# Mutating an antibody Fv against a bacterial DUF1801 domain-containing protein

Target, a bacterial DUF1801 domain-containing protein: METFLVKLSEEEKDIINTMRKIILETDLKVKERVGDIMSSKNCFLYEEDGVFKYGLAKTKNHFTFHSMVMYANPPVHKFIVENSKSLKIQKGCINFNTSNEFPLELFKEFLTISAKTDFTPVINHYKTKK

Starting Fv, with heavy (HC) and light (LC) chains each numbered sequentially: VH: EVQLVESGGGLVQPGGSLRLSCAASGFTSSSIFVHWVRQAPGKGLEWVASINPVSGTTYYADSVKGRFTISADTSKNTAYLQMNSLRAEDTAVYYCARPHPFDSGDSFEYWGQGTLVTVSS VL: DIQMTQSPSSLSASVGDRVTITCRASQSIDDDLAWYQQKPGKAPKLLIYSADNLASGVPSRFSGSRSGTDFTLTISSLQPEDFATYYCQQGYVGSPLTFGQGTKVEIK

In silico complex, binder last:
Amino acid sequence: METFLVKLSEEEKDIINTMRKIILETDLKVKERVGDIMSSKNCFLYEEDGVFKYGLAKTKNHFTFHSMVMYANPPVHKFIVENSKSLKIQKGCINFNTSNEFPLELFKEFLTISAKTDFTPVINHYKTKK
Amino acid sequence: EVQLVESGGGLVQPGGSLRLSCAASGFTSSSIFVHWVRQAPGKGLEWVASINPVSGTTYYADSVKGRFTISADTSKNTAYLQMNSLRAEDTAVYYCARPHPFDSGDSFEYWGQGTLVTVSS
Amino acid sequence: DIQMTQSPSSLSASVGDRVTITCRASQSIDDDLAWYQQKPGKAPKLLIYSADNLASGVPSRFSGSRSGTDFTLTISSLQPEDFATYYCQQGYVGSPLTFGQGTKVEIK
């Protein structure tokens, strides 16, 4: 299955594969699949009970970590904003690259908090009306 | 096919009230936030209000605080804008808008067709 | 509040011209800027999100760029269907959303 990894340097692949490992080891409820995120093709998507929870994407100039947990839960968003020195943080995504990496210890901590956050309200939002 | 349909616009006297609805359909993964944006005749776009229906958090432009209330009924995939104490300057086409569910910013991928509100004696 | 100063207010151009529209934010908004196209009687259409990413289905003649708080929409070769009004919009976290005042692109 083709992913955006095929277009990356070895350094970039190592960063992304390390983050993929951290996600899967930290949040045992998600399953990884390949899919598109907006105009970004062949991304890594992480779903809980078939509902999008996290994503790793390549954009033109950087990588993006997407989080529905952060997007739906203001306290989770506040945590990452307050504990980041230099990451570019939007409502539901965090942008990084090789010159401004996502610190891996912070990423592990963020994923730990995210996995402990009840995702059921988001799941219900998408499933009860479909 | 994703669709947003506004309704509830019309002619109303100053001081009156209207309730706008925004019904969503065709989403395979619906975005969480719902926004209202208005455009006065011949003028630019102005954000009005937003809601995160999962957290219940609401946001309002200063021009409408205390007069407008945004709400959502997730069971109906519908958002509402209750407009009270209407003024002539509230005359506009009112759009509902939603970001793509994977887009973490406030970039509006989906827009309804708009519903006209005219506040006039 | 974050003000978006959009320029020019209007411009006249011919098919095939390179067109550049700018927005300046009154403070840092990172990459949280979108560009929209609006034709009379229609809802706005998203062209660019996060400063420089093309929205789905948008022709490659459209591009966005950022330098600090200055943002630029470029149409590399104007087409007849591109005559419209263009808006920038910031979505910076923790601030009310704001739009630029718009730029009307007219046929010369």
């Amino acid at each position: 299955m083709e992913t955006f990894l095929v277009k990356l340097s070895e350094e970039e692949k190592d960063i992304i594969n390390t983050m993929r490992k951290i996600i899967l080891e930290t949040d045992l409820k998600v399953k990884e699949r390949v899919g598109d995120i907006m105009s970004s093709k062949n991304c890594f998507l992480y779903e809980e009970d078939g509902v999008f929870k996290y994503g790793l994407a390549k954009t033109k100039n950087h990588f993006t970590f997407h989080s529905m947990v952060m997007y739906a839960n203001p306290p989770v968003h506040k945590f990452i904003v307050e504990n980041s020195k230099s990451l570019k943080i939007q409502k539901g995504c965090i942008n990084f690259n090789t010159s401004n990496e996502f610190p891996l210890e912070l990423f592990k901590e963020f994923l730990t908090i995210s996995a402990k956050t009840d995702f059921t309200p988001v799941i219900n939002h998408y499933k009860t009306k479909k | 096919e994703v669709q947003l349909v506004e309704s509830g616009g019309g002619l109303v006297q100053p001081g009156g009230s209207l309730r706008l609805s925004c019904a969503a359909s065709g989403f395979t993964s619906s975005s969480i936030f719902v926004h209202w944006v208005r455009q006065a005749p011949g003028k630019g776009l102005e954000w009005v209000a937003s809601i995160n229906p999962v957290s219940g958090t609401t946001y309002y432009a200063d021009s409408v605080k205390g007069r407008f209330t945004i709400s959502a009924d997730t069971s109906k995939n519908t958002a509402y804008l209750q407009m009270n104490s209407l003024r002539a300057e509230d005359t506009a086409v009112y759009y509902c808008a939603r970001p793509h569910p994977f887009d973490s910013g406030d970039s509006f991928e989906y827009w309804g067709q708009g519903t006209l509100v005219t506040v006039s004696s | 509040d974050i003000q978006m100063t959009q320029s020019p207010s209007s411009l006249s151009a011919s098919v095939g011209d390179r067109v550049t529209i700018t927005c300046r934010a009154s403070q840092s908004i990172d990459d949280d800027l979108a560009w929209y196209q609006q034709k009379p009687g229609k809802a706005p259409k998203l062209l660019i999100y996060s400063a420089d990413n093309l929205a789905s289905g948008v022709p490659s003649r459209f591009s966005g760029s950022r330098s600090g708080t200055d943002f630029t929409l470029t149409i590399s070769s104007l087409q007849p269907e591109d005559f419209a009004t263009y808006y920038c919009q910031q979505g910076y976290v923790g601030s009310p959303l704001t739009f630029g005042q718009g730029t009307k692109v007219e046929i010369k």

All structures and effects described here are computational predictions, and none has been confirmed by experiment.

## HC Ser29→Phe and LC Tyr49→Asn

HC Ser29, in CDR-H1, only grazes target Tyr126. LC Tyr49, a framework residue, rests against target Met38 and hydrogen-bonds to Ser39.

The mutant is a poorer predicted binder than the starting design, which remains the current lead. Its modelled placement is too uncertain to read contacts from, and neither mutation can be singled out.

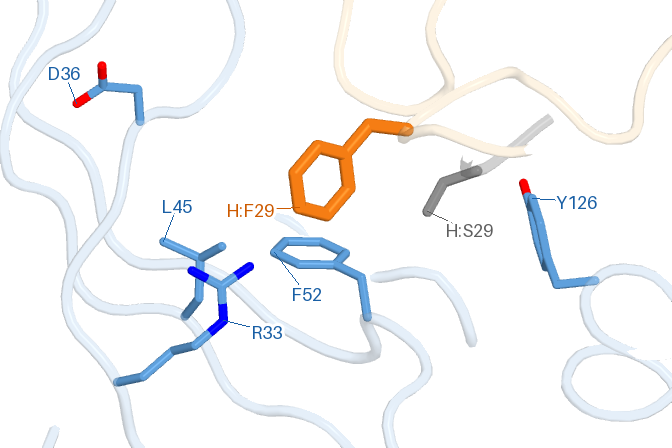
HC Ser29→Phe with target Arg33, Asp36, Leu45, Phe52 and Tyr126; close-ups show the old side chain in gray, the new in orange and the target in blue. Each close-up shows one of several predicted models, with close polar atoms joined by dashes; the text counts only contacts that most of the models share.

## HC Phe102→Leu and HC Ser104→Phe

Both positions lie in CDR-H3. HC Phe102 contacts target Ile37, Met38 and Phe52, with a backbone hydrogen bond to His66. HC Ser104 touches target Cys93 and pairs its backbone with that of Lys91.

Together the mutations are predicted to stabilize the complex greatly, and both are carried forward. HC Leu102 keeps the nonpolar contacts but loses the hydrogen bond. HC Phe104 nestles among target Phe52, His66, Met68, Tyr71, Gly92 and Cys93, and its backbone now pairs with Gly92. Filling this largely nonpolar pocket plausibly drives the gain, though the leucine may contribute.

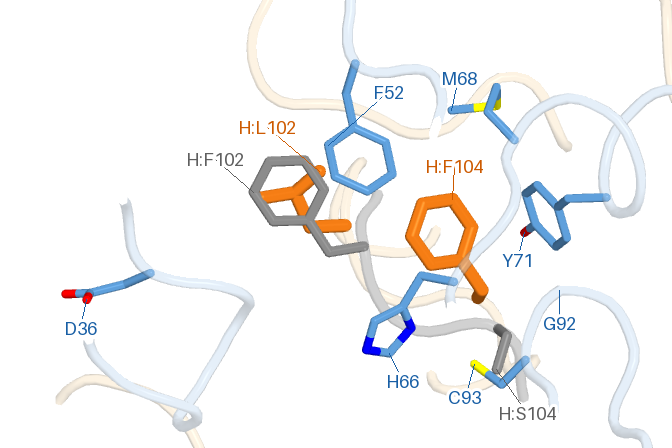
HC Ser104→Phe and HC Phe102→Leu with target Phe52, His66, Met68, Tyr71, Gly92 and Cys93.

## HC Gly105→Asn and LC Gly94→Asn

HC Gly105, in CDR-H3, brushes target Tyr71, while LC Gly94, in CDR-L3, has no consistent partner.

This mutant comes out ahead in the prediction and becomes the current lead. HC Asn105 lies against target Gln90, which also gains a hydrogen bond from LC Asp31. LC Asn94 only skims target His77. Better polar contact around Gln90 is a likely reason, but the mutations are not tested apart.

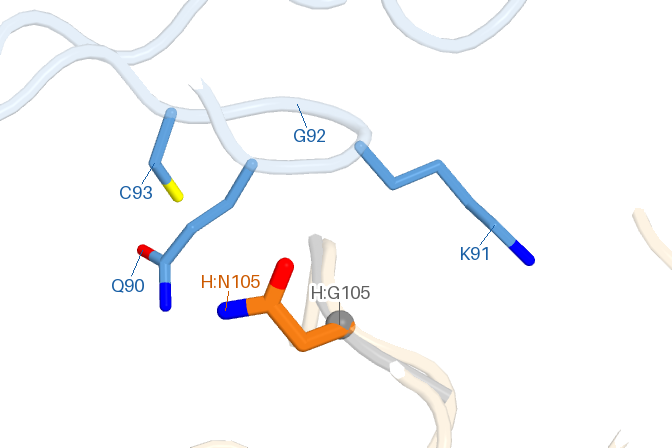
HC Gly105→Asn with target Gln90, Lys91, Gly92 and Cys93.

## HC Ser29→Ala and HC Val54→His

HC Ser29 now makes no lasting contact. HC Val54, in CDR-H2, sits against target Ala72, Pro121 and Val122.

The pair is predicted to destabilize the complex severely and is dropped. HC Ala29 reaches target Tyr126, while HC His54 trades valine's partners for His125, and the LC Asp31 bond to target Gln90 disappears. A larger, polar ring may fit that nonpolar patch badly, although the alanine could share the blame.

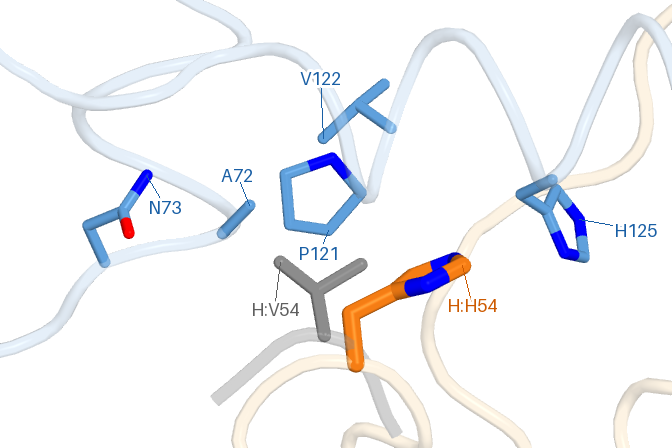
HC Val54→His with target Ala72, Asn73, Pro121, Val122 and His125.

## HC Ser29→Met

The same unengaged CDR-H1 serine is now changed alone.

The mutant falls behind the current lead in the prediction. HC Met29 finds no regular partner either. HC Thr28 gains contact with target Lys129, but HC Leu102 loses target Met38 and LC Asp31 loses its bond to target Gln90. Any effect seems indirect, perhaps through the loop's shape.

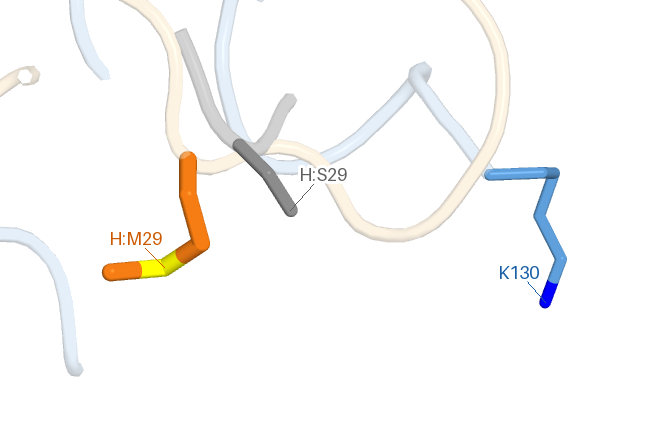
HC Ser29→Met with target Lys130.

## HC Pro53→Leu

HC Pro53, in CDR-H2, has no persistent contact with the target.

The leucine mutant is a better predicted binder and takes over as the current lead. HC Leu53 only grazes target His125, but HC Ser31 gains a backbone hydrogen bond to that histidine and HC Ile32 gains contact with target Met68. Some contacts fade, including HC Val54 with target Pro121. Replacing the rigid proline may let the neighboring loops settle more favorably.

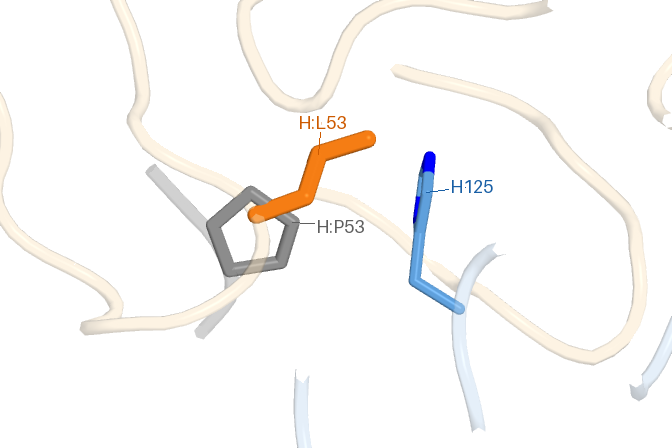
HC Pro53→Leu with target His125.

## HC Phe104→Asn and LC Asp30→Ser

HC Phe104 fills the pocket between target Phe52, His66, Met68, Tyr71 and Gly92. LC Asp30, in CDR-L1, lies against target Lys88 and hydrogen-bonds to Gln90 and Asn95.

These mutations are predicted to destabilize the complex, so neither is kept. HC Asn104 retains the backbone pairing and hydrogen-bonds to target His66, but loses Phe52 and Met68. LC Ser30 keeps only glancing contacts, and the bonds from HC Asn105 and LC Asp31 to target Gln90 vanish. An underfilled pocket, a thinner polar network or both could be responsible.

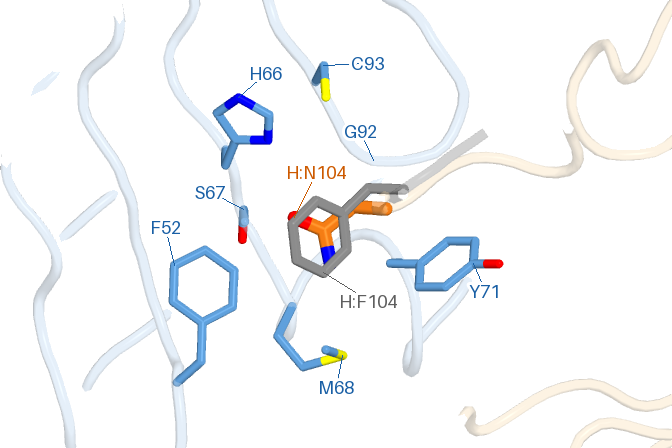
HC Phe104→Asn with target Phe52, His66, Ser67, Met68, Tyr71, Gly92 and Cys93.

## HC Asp103→Pro and LC Leu54→Phe

HC Asp103, in CDR-H3, contacts target Met38. LC Leu54, in CDR-L2, just skims target Ser39.

Predicted binding is essentially unchanged, and the current lead stays. HC Pro103 meets target Phe52, Ser67, Met68, Tyr71 and Gly92, with a backbone hydrogen bond to His66, while LC Phe54 remains peripheral. The proline's partners largely overlap those of HC Phe104 in the current lead, so the loop may be rearranging over a surface it already uses.

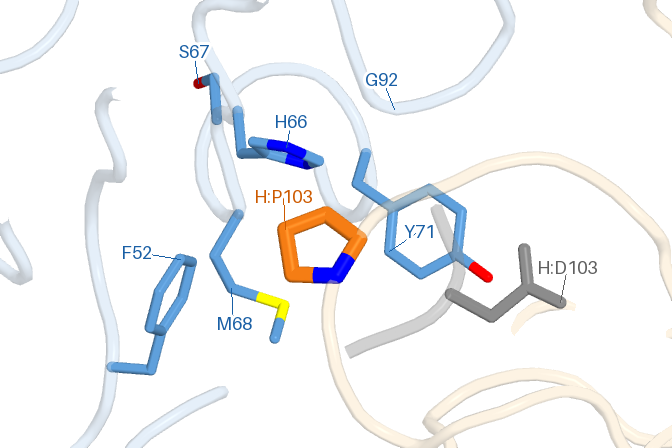
HC Asp103→Pro with target Phe52, His66, Ser67, Met68, Tyr71 and Gly92, the old binder laid onto the new pose.

## LC Tyr49→Phe

LC Tyr49 leans on target Met38 and hydrogen-bonds to Ser39, including its backbone.

Removing the hydroxyl leaves the mutant level in the prediction, and it is not adopted. LC Phe49 keeps the Met38 contact without the hydrogen bonds. Those bonds apparently add little, perhaps because water can replace them.

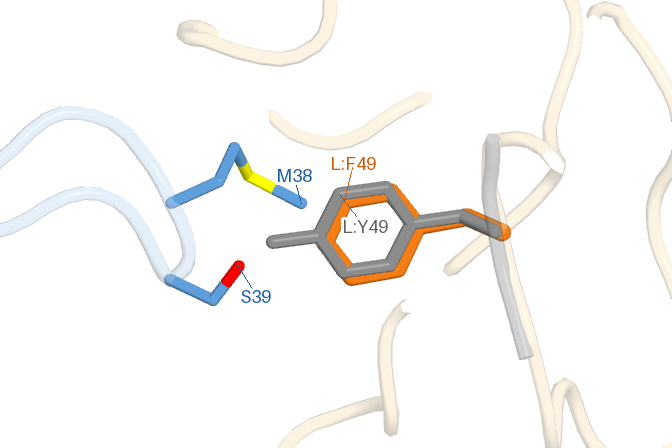
LC Tyr49→Phe with target Met38 and Ser39.

## LC Asn53→Ala

LC Asn53, in CDR-L2, also hydrogen-bonds to target Ser39.

The mutant is neither a better nor a poorer predicted binder, so asparagine stays. LC Ala53 makes only a faint contact with the serine, again suggesting that an individual hydrogen bond there is dispensable.

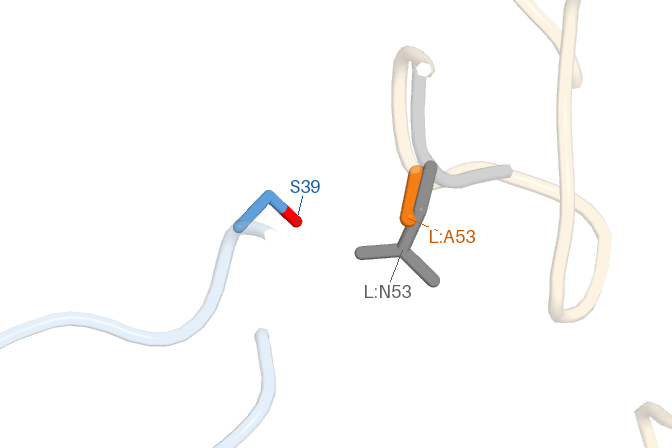
LC Asn53→Ala with target Ser39.

## HC Phe27→Gly and LC Asn94→Thr

HC Phe27, in CDR-H1, does not reliably reach the target, and LC Asn94 lightly touches target His77.

The predicted stability of the complex hardly moves, and the current lead is retained. HC Gly27 stays out of contact, LC Thr94 brushes target Lys91, and gains and losses elsewhere seem to cancel. Neither side chain appears central to the interface.

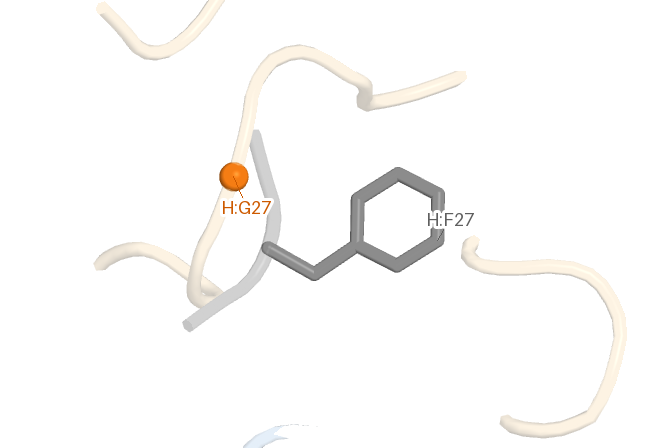
HC Phe27→Gly, with the old binder laid onto the new pose and no target residue close enough to draw.

## HC Ile32→Phe and HC Asn105→Ser

HC Ile32, in CDR-H1, sits among target Met68, Tyr71, Ala72, His125 and Tyr126. In the current lead, HC Asn105 hydrogen-bonds to target Gln90 and the Lys91 backbone.

This combination comes out behind in the prediction and is set aside. HC Phe32 keeps isoleucine's partners and adds target Val122, but HC Ser30 and Ser31 lose backbone bonds to target Tyr126 and His125, respectively. HC Ser105 loses steady contact altogether. The ring may displace CDR-H1, or serine may be too short to reach; the pair cannot distinguish these explanations.

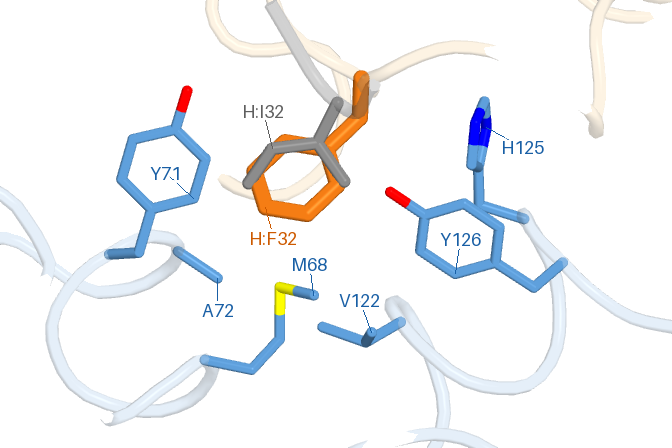
HC Ile32→Phe with target Met68, Tyr71, Ala72, Val122, His125 and Tyr126.

## HC Phe104→His

HC Phe104 occupies the target pocket beside Phe52 and Tyr71, its backbone paired with Gly92.

Histidine ties with the current lead in the prediction, and phenylalanine is kept. HC His104 loses target Met68 but holds the other partners and adds a hydrogen bond to His66. Asparagine made that bond too but lost Phe52, so a flat aromatic ring may be what the pocket needs.

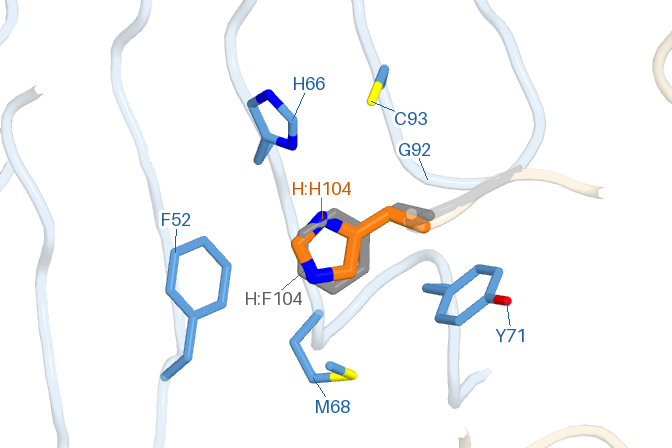
HC Phe104→His with target Phe52, His66, Met68, Tyr71, Gly92 and Cys93.

## HC Ser30→Ile and LC Leu54→Thr

HC Ser30, in CDR-H1, makes backbone hydrogen bonds to target His125 and Tyr126. LC Leu54 lies at the fringe, near target Ser39.

There is no clear change in predicted binding, and neither mutation is carried forward. HC Ile30 keeps the His125 bond but not the one to Tyr126, and LC Thr54 stays marginal. A contact made through the backbone probably depends little on the side chain.

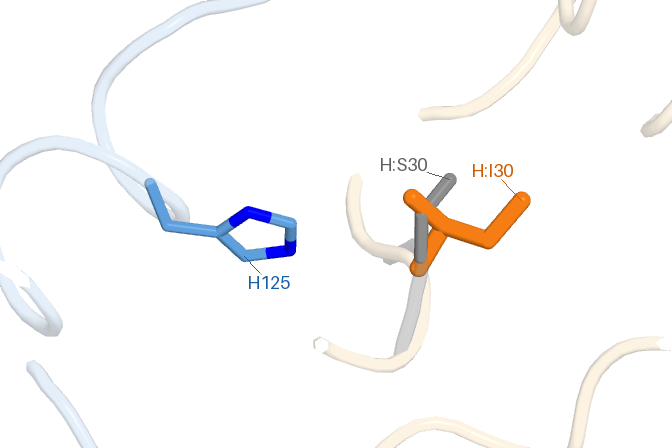
HC Ser30→Ile with target His125.

## The final design and what the target favors

The best design carries HC Pro53→Leu, Phe102→Leu, Ser104→Phe and Gly105→Asn, plus LC Gly94→Asn. It is a far better predicted binder than the starting Fv, with a confidently modelled interface.

Final sequence: VH: EVQLVESGGGLVQPGGSLRLSCAASGFTSSSIFVHWVRQAPGKGLEWVASINLVSGTTYYADSVKGRFTISADTSKNTAYLQMNSLRAEDTAVYYCARPHPLDFNDSFEYWGQGTLVTVSS VL: DIQMTQSPSSLSASVGDRVTITCRASQSIDDDLAWYQQKPGKAPKLLIYSADNLASGVPSRFSGSRSGTDFTLTISSLQPEDFATYYCQQGYVNSPLTFGQGTKVEIK

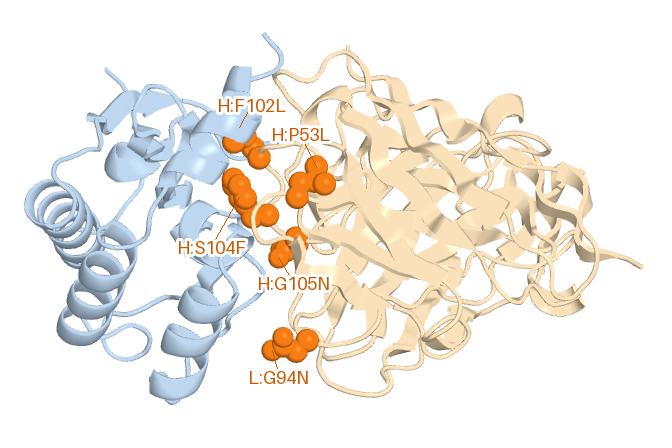
The final complex, with the target in pale blue, the binder in pale orange and side chains that differ from the start as orange spheres.

The predictions favor an aromatic ring, phenylalanine or histidine, at HC 104, filling the target pocket around Phe52, His66 and Tyr71, with leucine at HC 102 beside target Ile37. Along the target's helices, they favor branched nonpolar residues at HC 32 and HC 54, and leucine over proline at HC 53. Around target Gln90 and Lys91, the preferred design offers polar and acidic groups: HC Asn105, LC Asp30, LC Asp31 and the salt-bridging HC Asp106.

Individual hydrogen bonds to target Ser39 appear optional, and LC 54 and LC 94 seem tolerant. The predictions argue against replacing HC Ser29, most directly with methionine. They also caution against rings at HC 32 or HC 54, asparagine at HC 104 or LC 49, and serine at HC 105 or LC 30, although each of these was tested only alongside another mutation.